The surface this binder covers on its target, a VOC family protein from Actinomycetes, mixes greasy and charged ground. One part is helical, with Glu19, Trp23, Arg26, Val27, Glu77 and Leu78. Strand residues Val93, Val94 and Arg100 form another, and a loop running through Gly79, Val80, Gln81 and Phe83 borders both. The binder is a nanobody, and both chains are numbered sequentially. Every structure and outcome here is computed, not measured, and may be wrong.

Target sequence: MPEPRGIDNVFVEVGDLDEAVGWYERVVGLTLKVRTPDMAVLDVGGDVAGIVLSSADQVSPTKVWFEVADARDAATELGVQTFPIPTGLTAEVVDPWGNRIGFTDYTARPDLARS

Starting binder sequence: QVQLVESGGGLVQPGGSLRLSCAASGFTLSKYAMSWVRQAPGEGFEWVSSIFKDGVTYDGDSAKGRFTTSRDDAKNTLYLQMSNLQPEDTGVYYCATGPGFIGGEYAFSWGQGTQVTVSS

Structure prediction before any mutation:
């Protein structure tokens, strides 16, 4: 049996790497750590999985939710509303290439929130 | 009372141009990312373009090279300059708060829309 120790990275396909790095910096607050001709590795912080942006001619959309302290604060900053989920609230947006990016809190299950 | 009002739609021939306006009241437009979206008859919403607080724009595939989003802070108004319009561009155009989204149900505020019809 494999014995995974956690998610290492999540790959997100985009149509233009330079535009995408800018978008994810503006919307998510991620910072570029490594840039190659066809990938951009974004630092999510802490000891969690990273985000790797990869270029594609036809993007297959991915859905990624980031844990935040308060999804309502994220919603206000982004100009969107929240919706409820089993663990709390989520604010969700779509990047220019169709990827769904959410900001989720654990207000309904604080026992599951990251410390 | 937060309100967005679109205008400038109409009937044009293929290859024509239109300038859509989105007048905001009750809030300062430049404090938010703003988006244009459209809905063709019988279809879901399609994201067209967004403009961020710093003025940087992102365009959807259907808009690249043909549409330009801009903002006039003094008039608190968002614009969409559309050129080389084609029948596939027919639909209701909305402005909304937010940098991009699936449909309009998560935006803080939406306008009522303006109809664009492209036909010969």

In the starting model, CDR2 covers the helix while CDR3 runs along the loop and strand. Each variant below is compared with the running best, which at first is this starting design.

## Y32E, T97N and G100S

The variant with Y32E, T97N and G100S, modelled in complex with the target, is seemingly a weaker binder, so the start remains the running best. In that design, binder Tyr32 packs on target Gly79, Thr97 hydrogen-bonds through its side chain to Gly79's backbone, and Gly100 pairs backbone to backbone with Val94. None of the three replacements is placed reliably. Glu32 may suit Gly79 poorly because it swaps an aromatic ring for a charge, but the mutations cannot be judged separately.

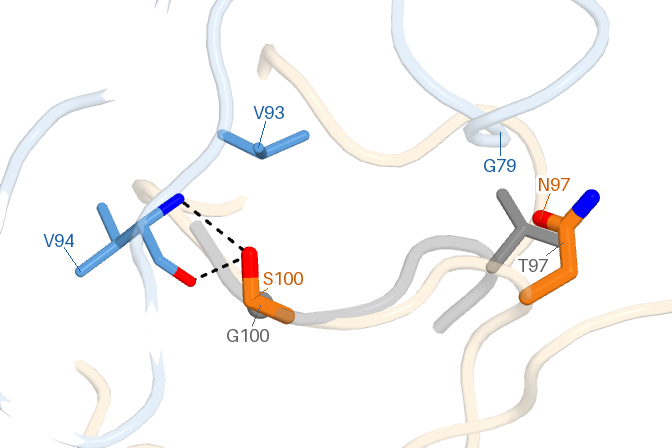
G100S and T97N near target Gly79, Val93 and Val94, with old side chains gray, new ones orange and target residues blue. Throughout, dashed lines are the polar contacts of just the one model drawn; only those that persist from model to model count as bonds in the text.

## G98D

For binding to the target, G98D is predicted to be harmful, and it is not kept. Binder Gly98, in CDR3, only grazes target Leu78, Gly79 and Val80, and the model cannot settle where Asp98 goes. Glycine has no side chain, so a likely problem is the added bulk at a tight spot.

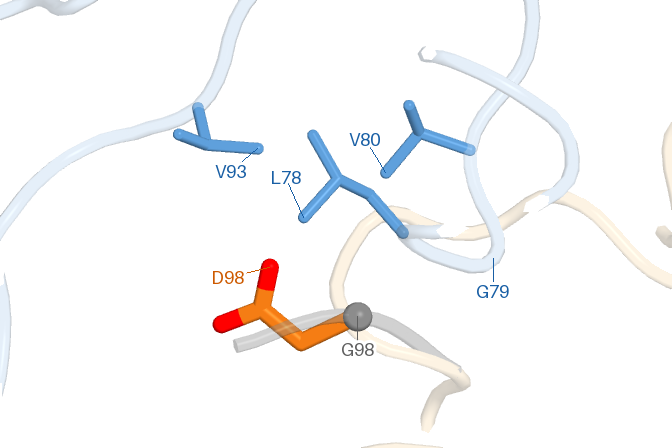
G98D beside target Leu78, Gly79, Val80 and Val93.

## F52D

F52D is probably a worse binder than the running best, which stays unchanged. Phe52 of CDR2 lies against target Trp23, Arg26 and Val27, while Asp52 has no trustworthy pose. Aspartate could in principle attract Arg26, but it is small and charged, and probably gives up the nonpolar cover over Trp23 and Val27.

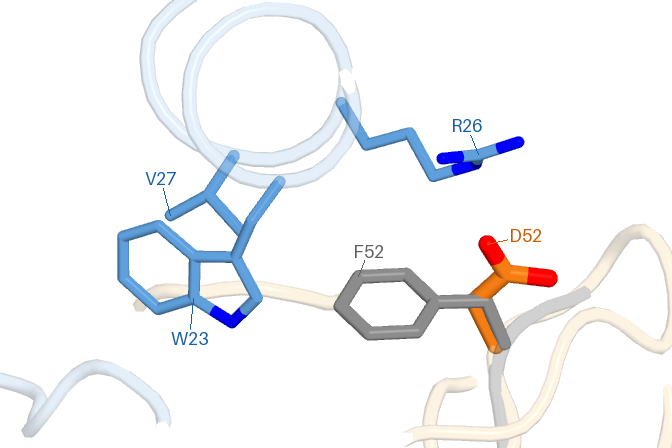
F52D facing target Trp23, Arg26 and Val27.

## F52S and T97A

Together, F52S and T97A are predicted to render the binder less potent at binding the target, and neither is carried forward. Phe52 again starts against Trp23, Arg26 and Val27, and Thr97 starts with its side-chain hydrogen bond to the backbone of Gly79. Both new residues are poorly defined in the model. Ser52 is too small to offer phenylalanine's nonpolar surface, and Ala97 cannot make a side-chain hydrogen bond; either loss might matter.

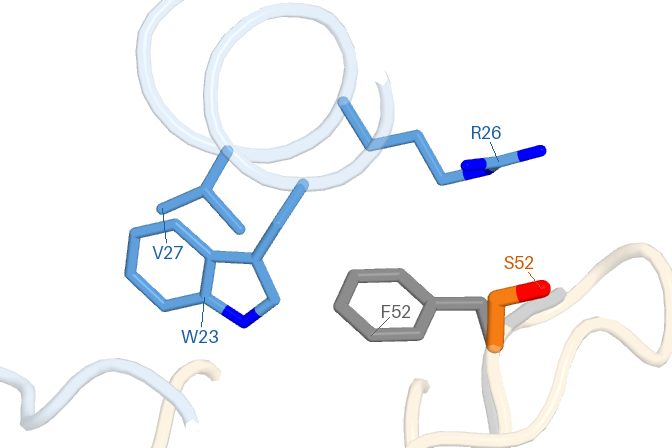
F52S facing target Trp23, Arg26 and Val27.

## G98S

It is through G98S alone that the binder is modified here, and its predicted affinity for the target falls. The glycine stays. Serine is small and uncharged, yet at this position, which lightly touches Leu78, Gly79 and Val80, its pose is also uncertain. Since aspartate fared badly here too, charge is probably not the whole problem; any side chain may be unwelcome.

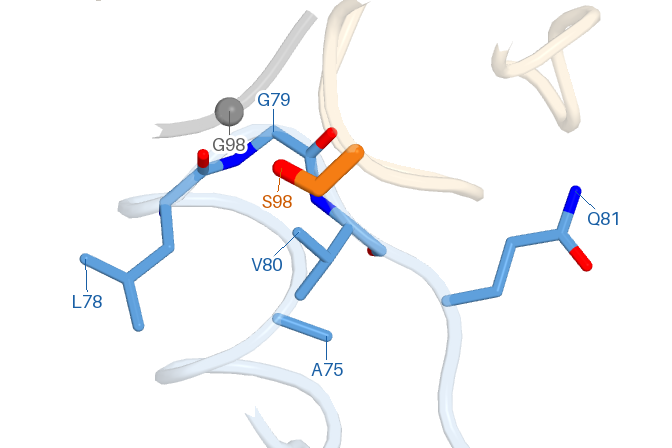
G98S near target Ala75, Leu78, Gly79, Val80 and Gln81.

## V56I and Y106P

Set against the running best, the variant with V56I and Y106P is predicted to be worse, and both mutations are dropped. Val56 packs on target Arg26. Tyr106 pairs its backbone with that of Gln81 and rests its side chain on Phe83. The model places neither replacement with confidence. Proline is shorter than tyrosine and probably covers less of Phe83, though V56I may share the blame.

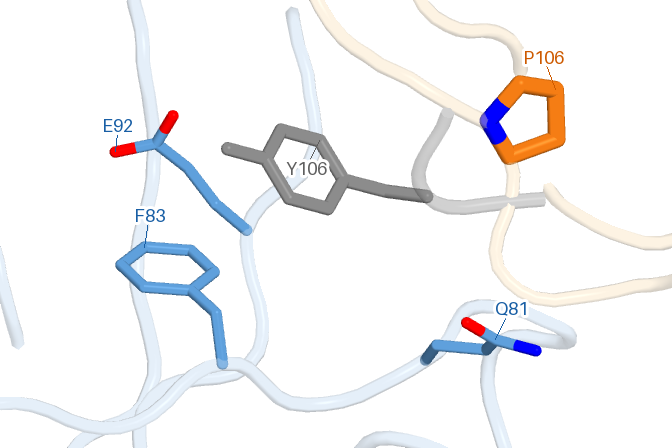
Y106P near target Gln81, Phe83 and Glu92.

## Y32L and F52L

The variant with Y32L and F52L, modelled in complex with the target, is seemingly a much stronger binder, and both mutations enter the running best. Leu32 still packs on Gly79, as Tyr32 did. Leu52 keeps Arg26 and Val27 but gives up Trp23, and Tyr58 loses its hydrogen bond to Arg26. Both new side chains are nonpolar, which fits their surroundings, but the listed contacts do not explain so large a gain or show which mutation drives it.

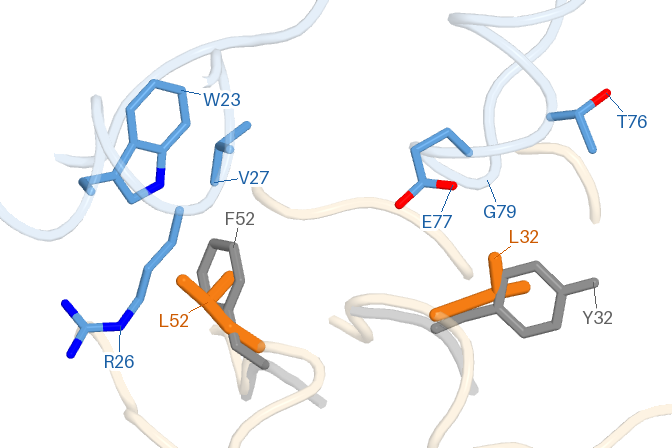
F52L and Y32L near target Trp23, Arg26, Val27, Thr76, Glu77 and Gly79.

## K53L and I102L

For binding to the target, K53L with I102L is predicted to be very harmful, so Lys53 and Ile102 remain. Lys53 forms a salt bridge with target Glu77, and Ile102 now packs on Glu92 and Val93. Neither leucine has a dependable position. Leucine carries no charge to answer Glu77, which is a plausible part of the loss, though I102L was changed at the same time.

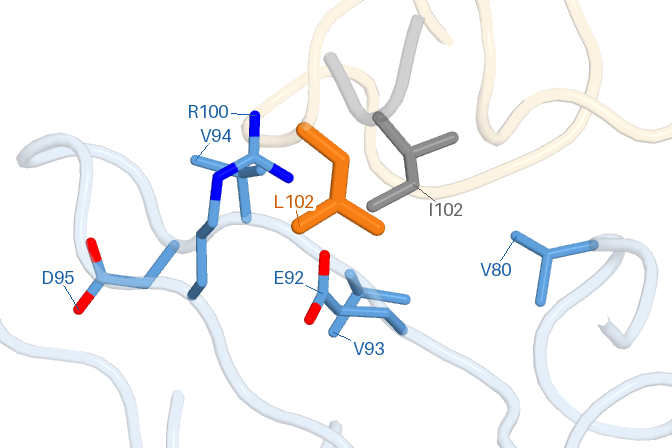
I102L near target Val80, Glu92, Val93, Val94, Asp95 and Arg100.

## P99L and F101Y

P99L with F101Y is probably a far worse binder, and the running best does not change. Pro99 had packed on Trp23, Val27 and Val93; Leu99 loses Trp23 but gains a backbone pairing with Val94. Tyr101 adds a side-chain hydrogen bond to Val94's backbone, where Phe101 made only slight contact. Elsewhere, Leu32 and Thr97 no longer pack on Gly79, and Tyr58 drops its bond to the backbone of Glu19. With gains and losses mixed, the contacts do not account for the size of the drop.

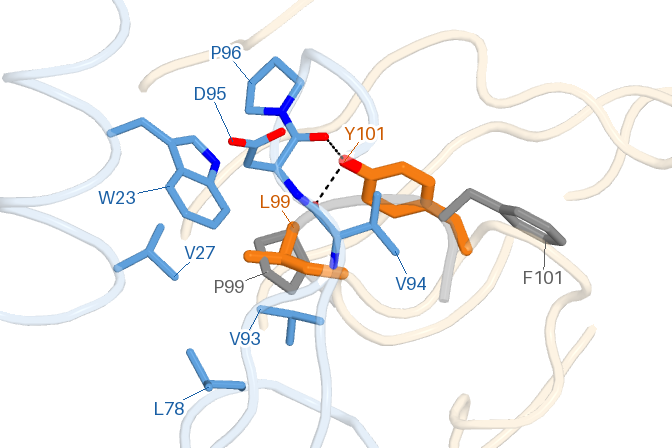
P99L and F101Y near target Trp23, Val27, Leu78, Val93, Val94, Asp95 and Pro96.

## Y106R

Y106R is predicted to render the binder far less potent at binding the target, and Tyr106 is retained. That tyrosine pairs with Gln81 through its backbone and packs on Phe83. Arg106 cannot be positioned with confidence, so the model offers no contact-based reason for the fall.

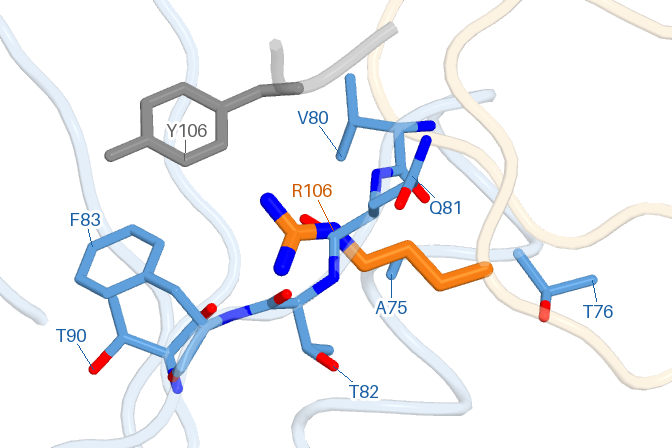
Y106R near target Ala75, Thr76, Val80, Gln81, Thr82, Phe83 and Thr90.

## G100E, I102R and F108W

It is through G100E, I102R and F108W that the binder is modified, and its predicted affinity for the target falls sharply. None is kept. Gly100 now only brushes Val94, Ile102 packs on Glu92 and Val93, and Phe108 pairs its backbone with Gly79 while packing on Gly79 and Val80. All three replacements lack a reliable pose. Two of them bring charge near the valines, a plausible cost, but the trial cannot separate them from the larger Trp108.

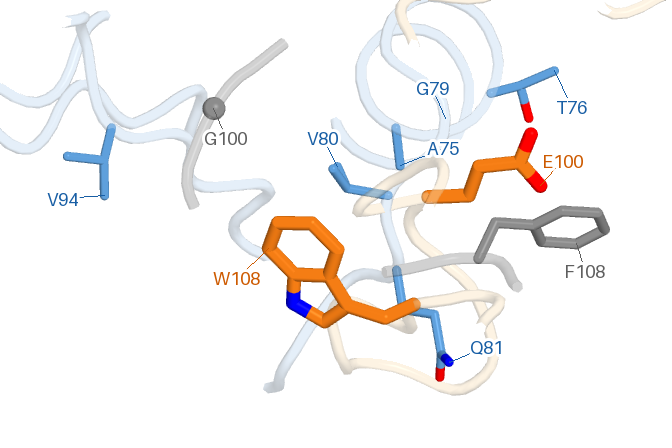
F108W and G100E near target Ala75, Thr76, Gly79, Val80, Gln81 and Val94.

## L52F, G104P and Y106R

Set against the running best, the variant with L52F, G104P and Y106R is predicted to be better, and all three mutations are carried forward. Phe52 regains Trp23 while keeping Arg26 and Val27, and Tyr58 recovers its hydrogen bond to Arg26. Arg106 preserves both the backbone pairing with Gln81 and the packing on Phe83. Residue 104 has no steady target contact before or after. Because Y106R alone did badly, its acceptance here probably depends on its companions.

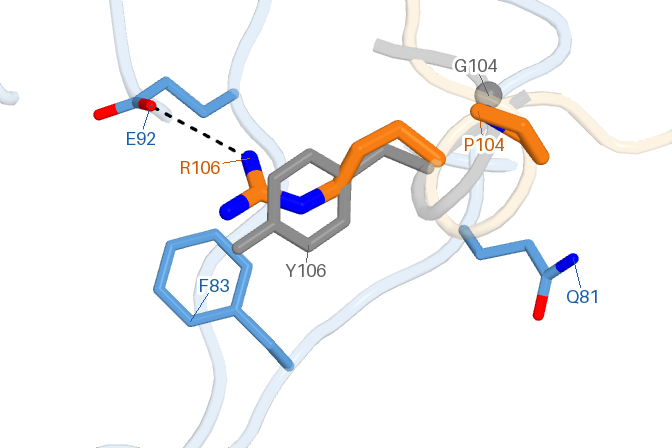
Y106R and G104P near target Gln81, Phe83 and Glu92.

## I102F

The I102F variant, modelled in complex with the target, is seemingly a stronger binder, and Phe102 joins the running best. Ile102 had packed on Val80 and Val93; Phe102 packs on Val94 and Arg100 instead. Gly100 regains its backbone pairing with Val94, and Phe101 now packs on Val80. Phenylalanine's larger, aromatic surface probably helps it cover this patch.

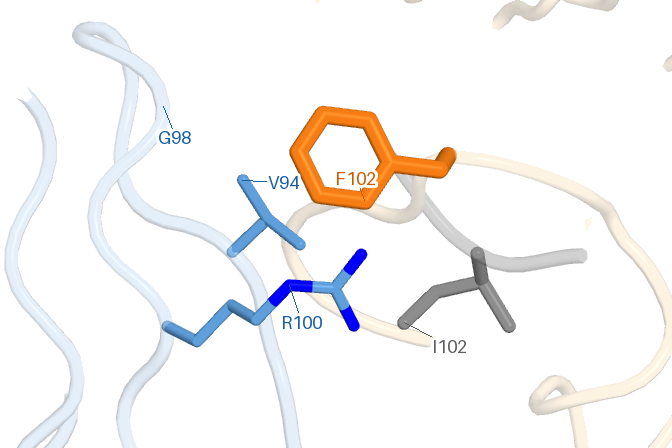
I102F near target Val94, Gly98 and Arg100.

## F52I and V56W

For binding to the target, F52I with V56W is predicted to be very harmful, and both are rejected. Ile52 keeps Arg26 and Val27 but loses Trp23, while Trp56 packs on Arg26 just as Val56 did. Tyr58 loses its hydrogen bonds to Arg26 and to Glu19's backbone, and Gly100 loses its pairing with Val94; Phe102 gains Glu92. Ile52 has no aromatic ring to set against Trp23, a possible contributor, but bulky Trp56 may also disturb the fit.

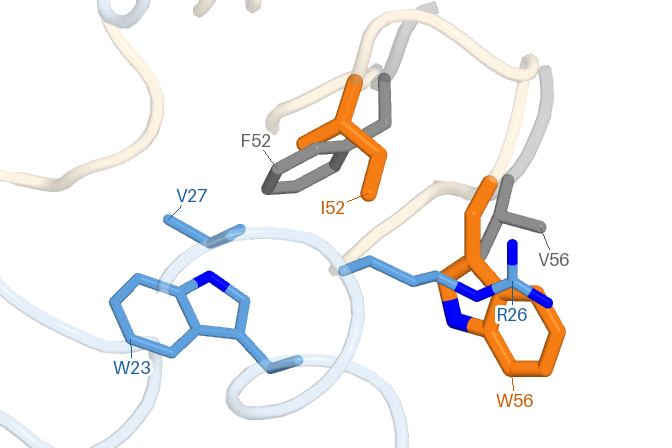
F52I and V56W near target Trp23, Arg26 and Val27.

## A107S

A107S is probably a worse binder, so Ala107 stays. The backbone hydrogen bond from residue 107 to Gln81 survives. The changes lie elsewhere: Arg106 gains a salt bridge with Glu92 but sits near the like-charged Arg100, Gly100 loses its pairing with Val94, and Phe101 leaves Val80. Those losses may outweigh the new salt bridge.

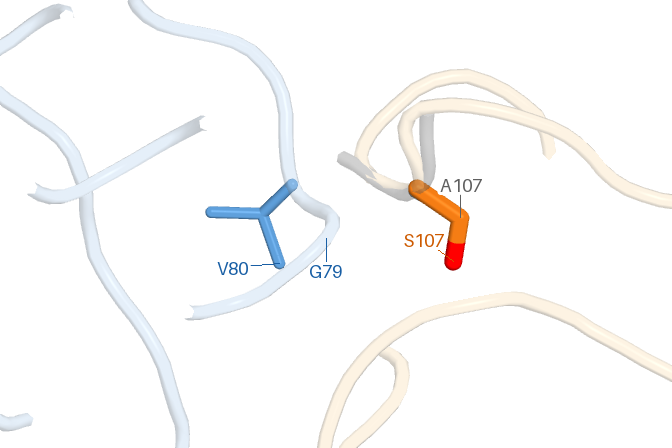
A107S near target Gly79 and Val80.

## K53Y, T97N and E105R

Together, K53Y, T97N and E105R are predicted to render the binder far less potent at binding the target, and the running best stands. Lys53 has its salt bridge with Glu77, Thr97 its side-chain bond to Gly79's backbone, and Glu105 only a glancing touch on Gln81. The new residues are all poorly resolved. Tyrosine lacks lysine's positive charge, a likely cost opposite Glu77, though the other two mutations may contribute.

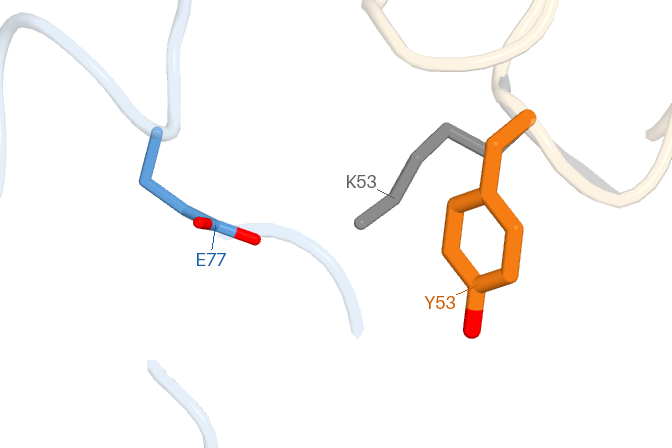
K53Y beside target Glu77.

## The resulting design

The overall best is the I102F variant, which differs from the start by Y32L, I102F, G104P and Y106R. Position 52 is phenylalanine again. It is predicted to bind far better than the starting design.

Final binder sequence: QVQLVESGGGLVQPGGSLRLSCAASGFTLSKLAMSWVRQAPGEGFEWVSSIFKDGVTYDGDSAKGRFTTSRDDAKNTLYLQMSNLQPEDTGVYYCATGPGFFGPERAFSWGQGTQVTVSS

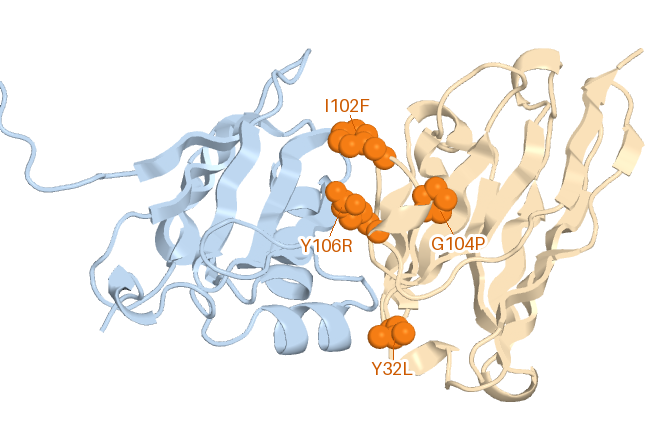
The whole final complex, with the target pale blue, the binder pale orange and the side chains that differ from the start as orange spheres.

## What this target wants from a binder

The predictions favor a broad nonpolar side chain at position 52, against Trp23, Arg26 and Val27. Phenylalanine is in the best design and leucine was tolerated, but aspartate failed alone, and serine and isoleucine failed in company. Position 32 seems to suit leucine beside Gly79. At 53, a positive charge facing Glu77 looks worth keeping, since both uncharged replacements came with large losses, though never alone.

In CDR3, position 102 favors phenylalanine, the clearest single gain. Glycine at 98 is best left alone, as is alanine at 107. Keeping Thr97 and Pro99 is the cautious choice, because their replacements were tested only in groups. Arginine at 106 is favored only in context: it failed alone before succeeding beside L52F and G104P. Asp54 and Tyr58, which engage Arg26 and the helix, were never varied, so their importance is inferred from contacts alone.

Overall, the predictions advise against putting charge or small polar groups where the binder meets Trp23 and Val27, adding side chains at Gly98, and giving up the charge that answers Glu77.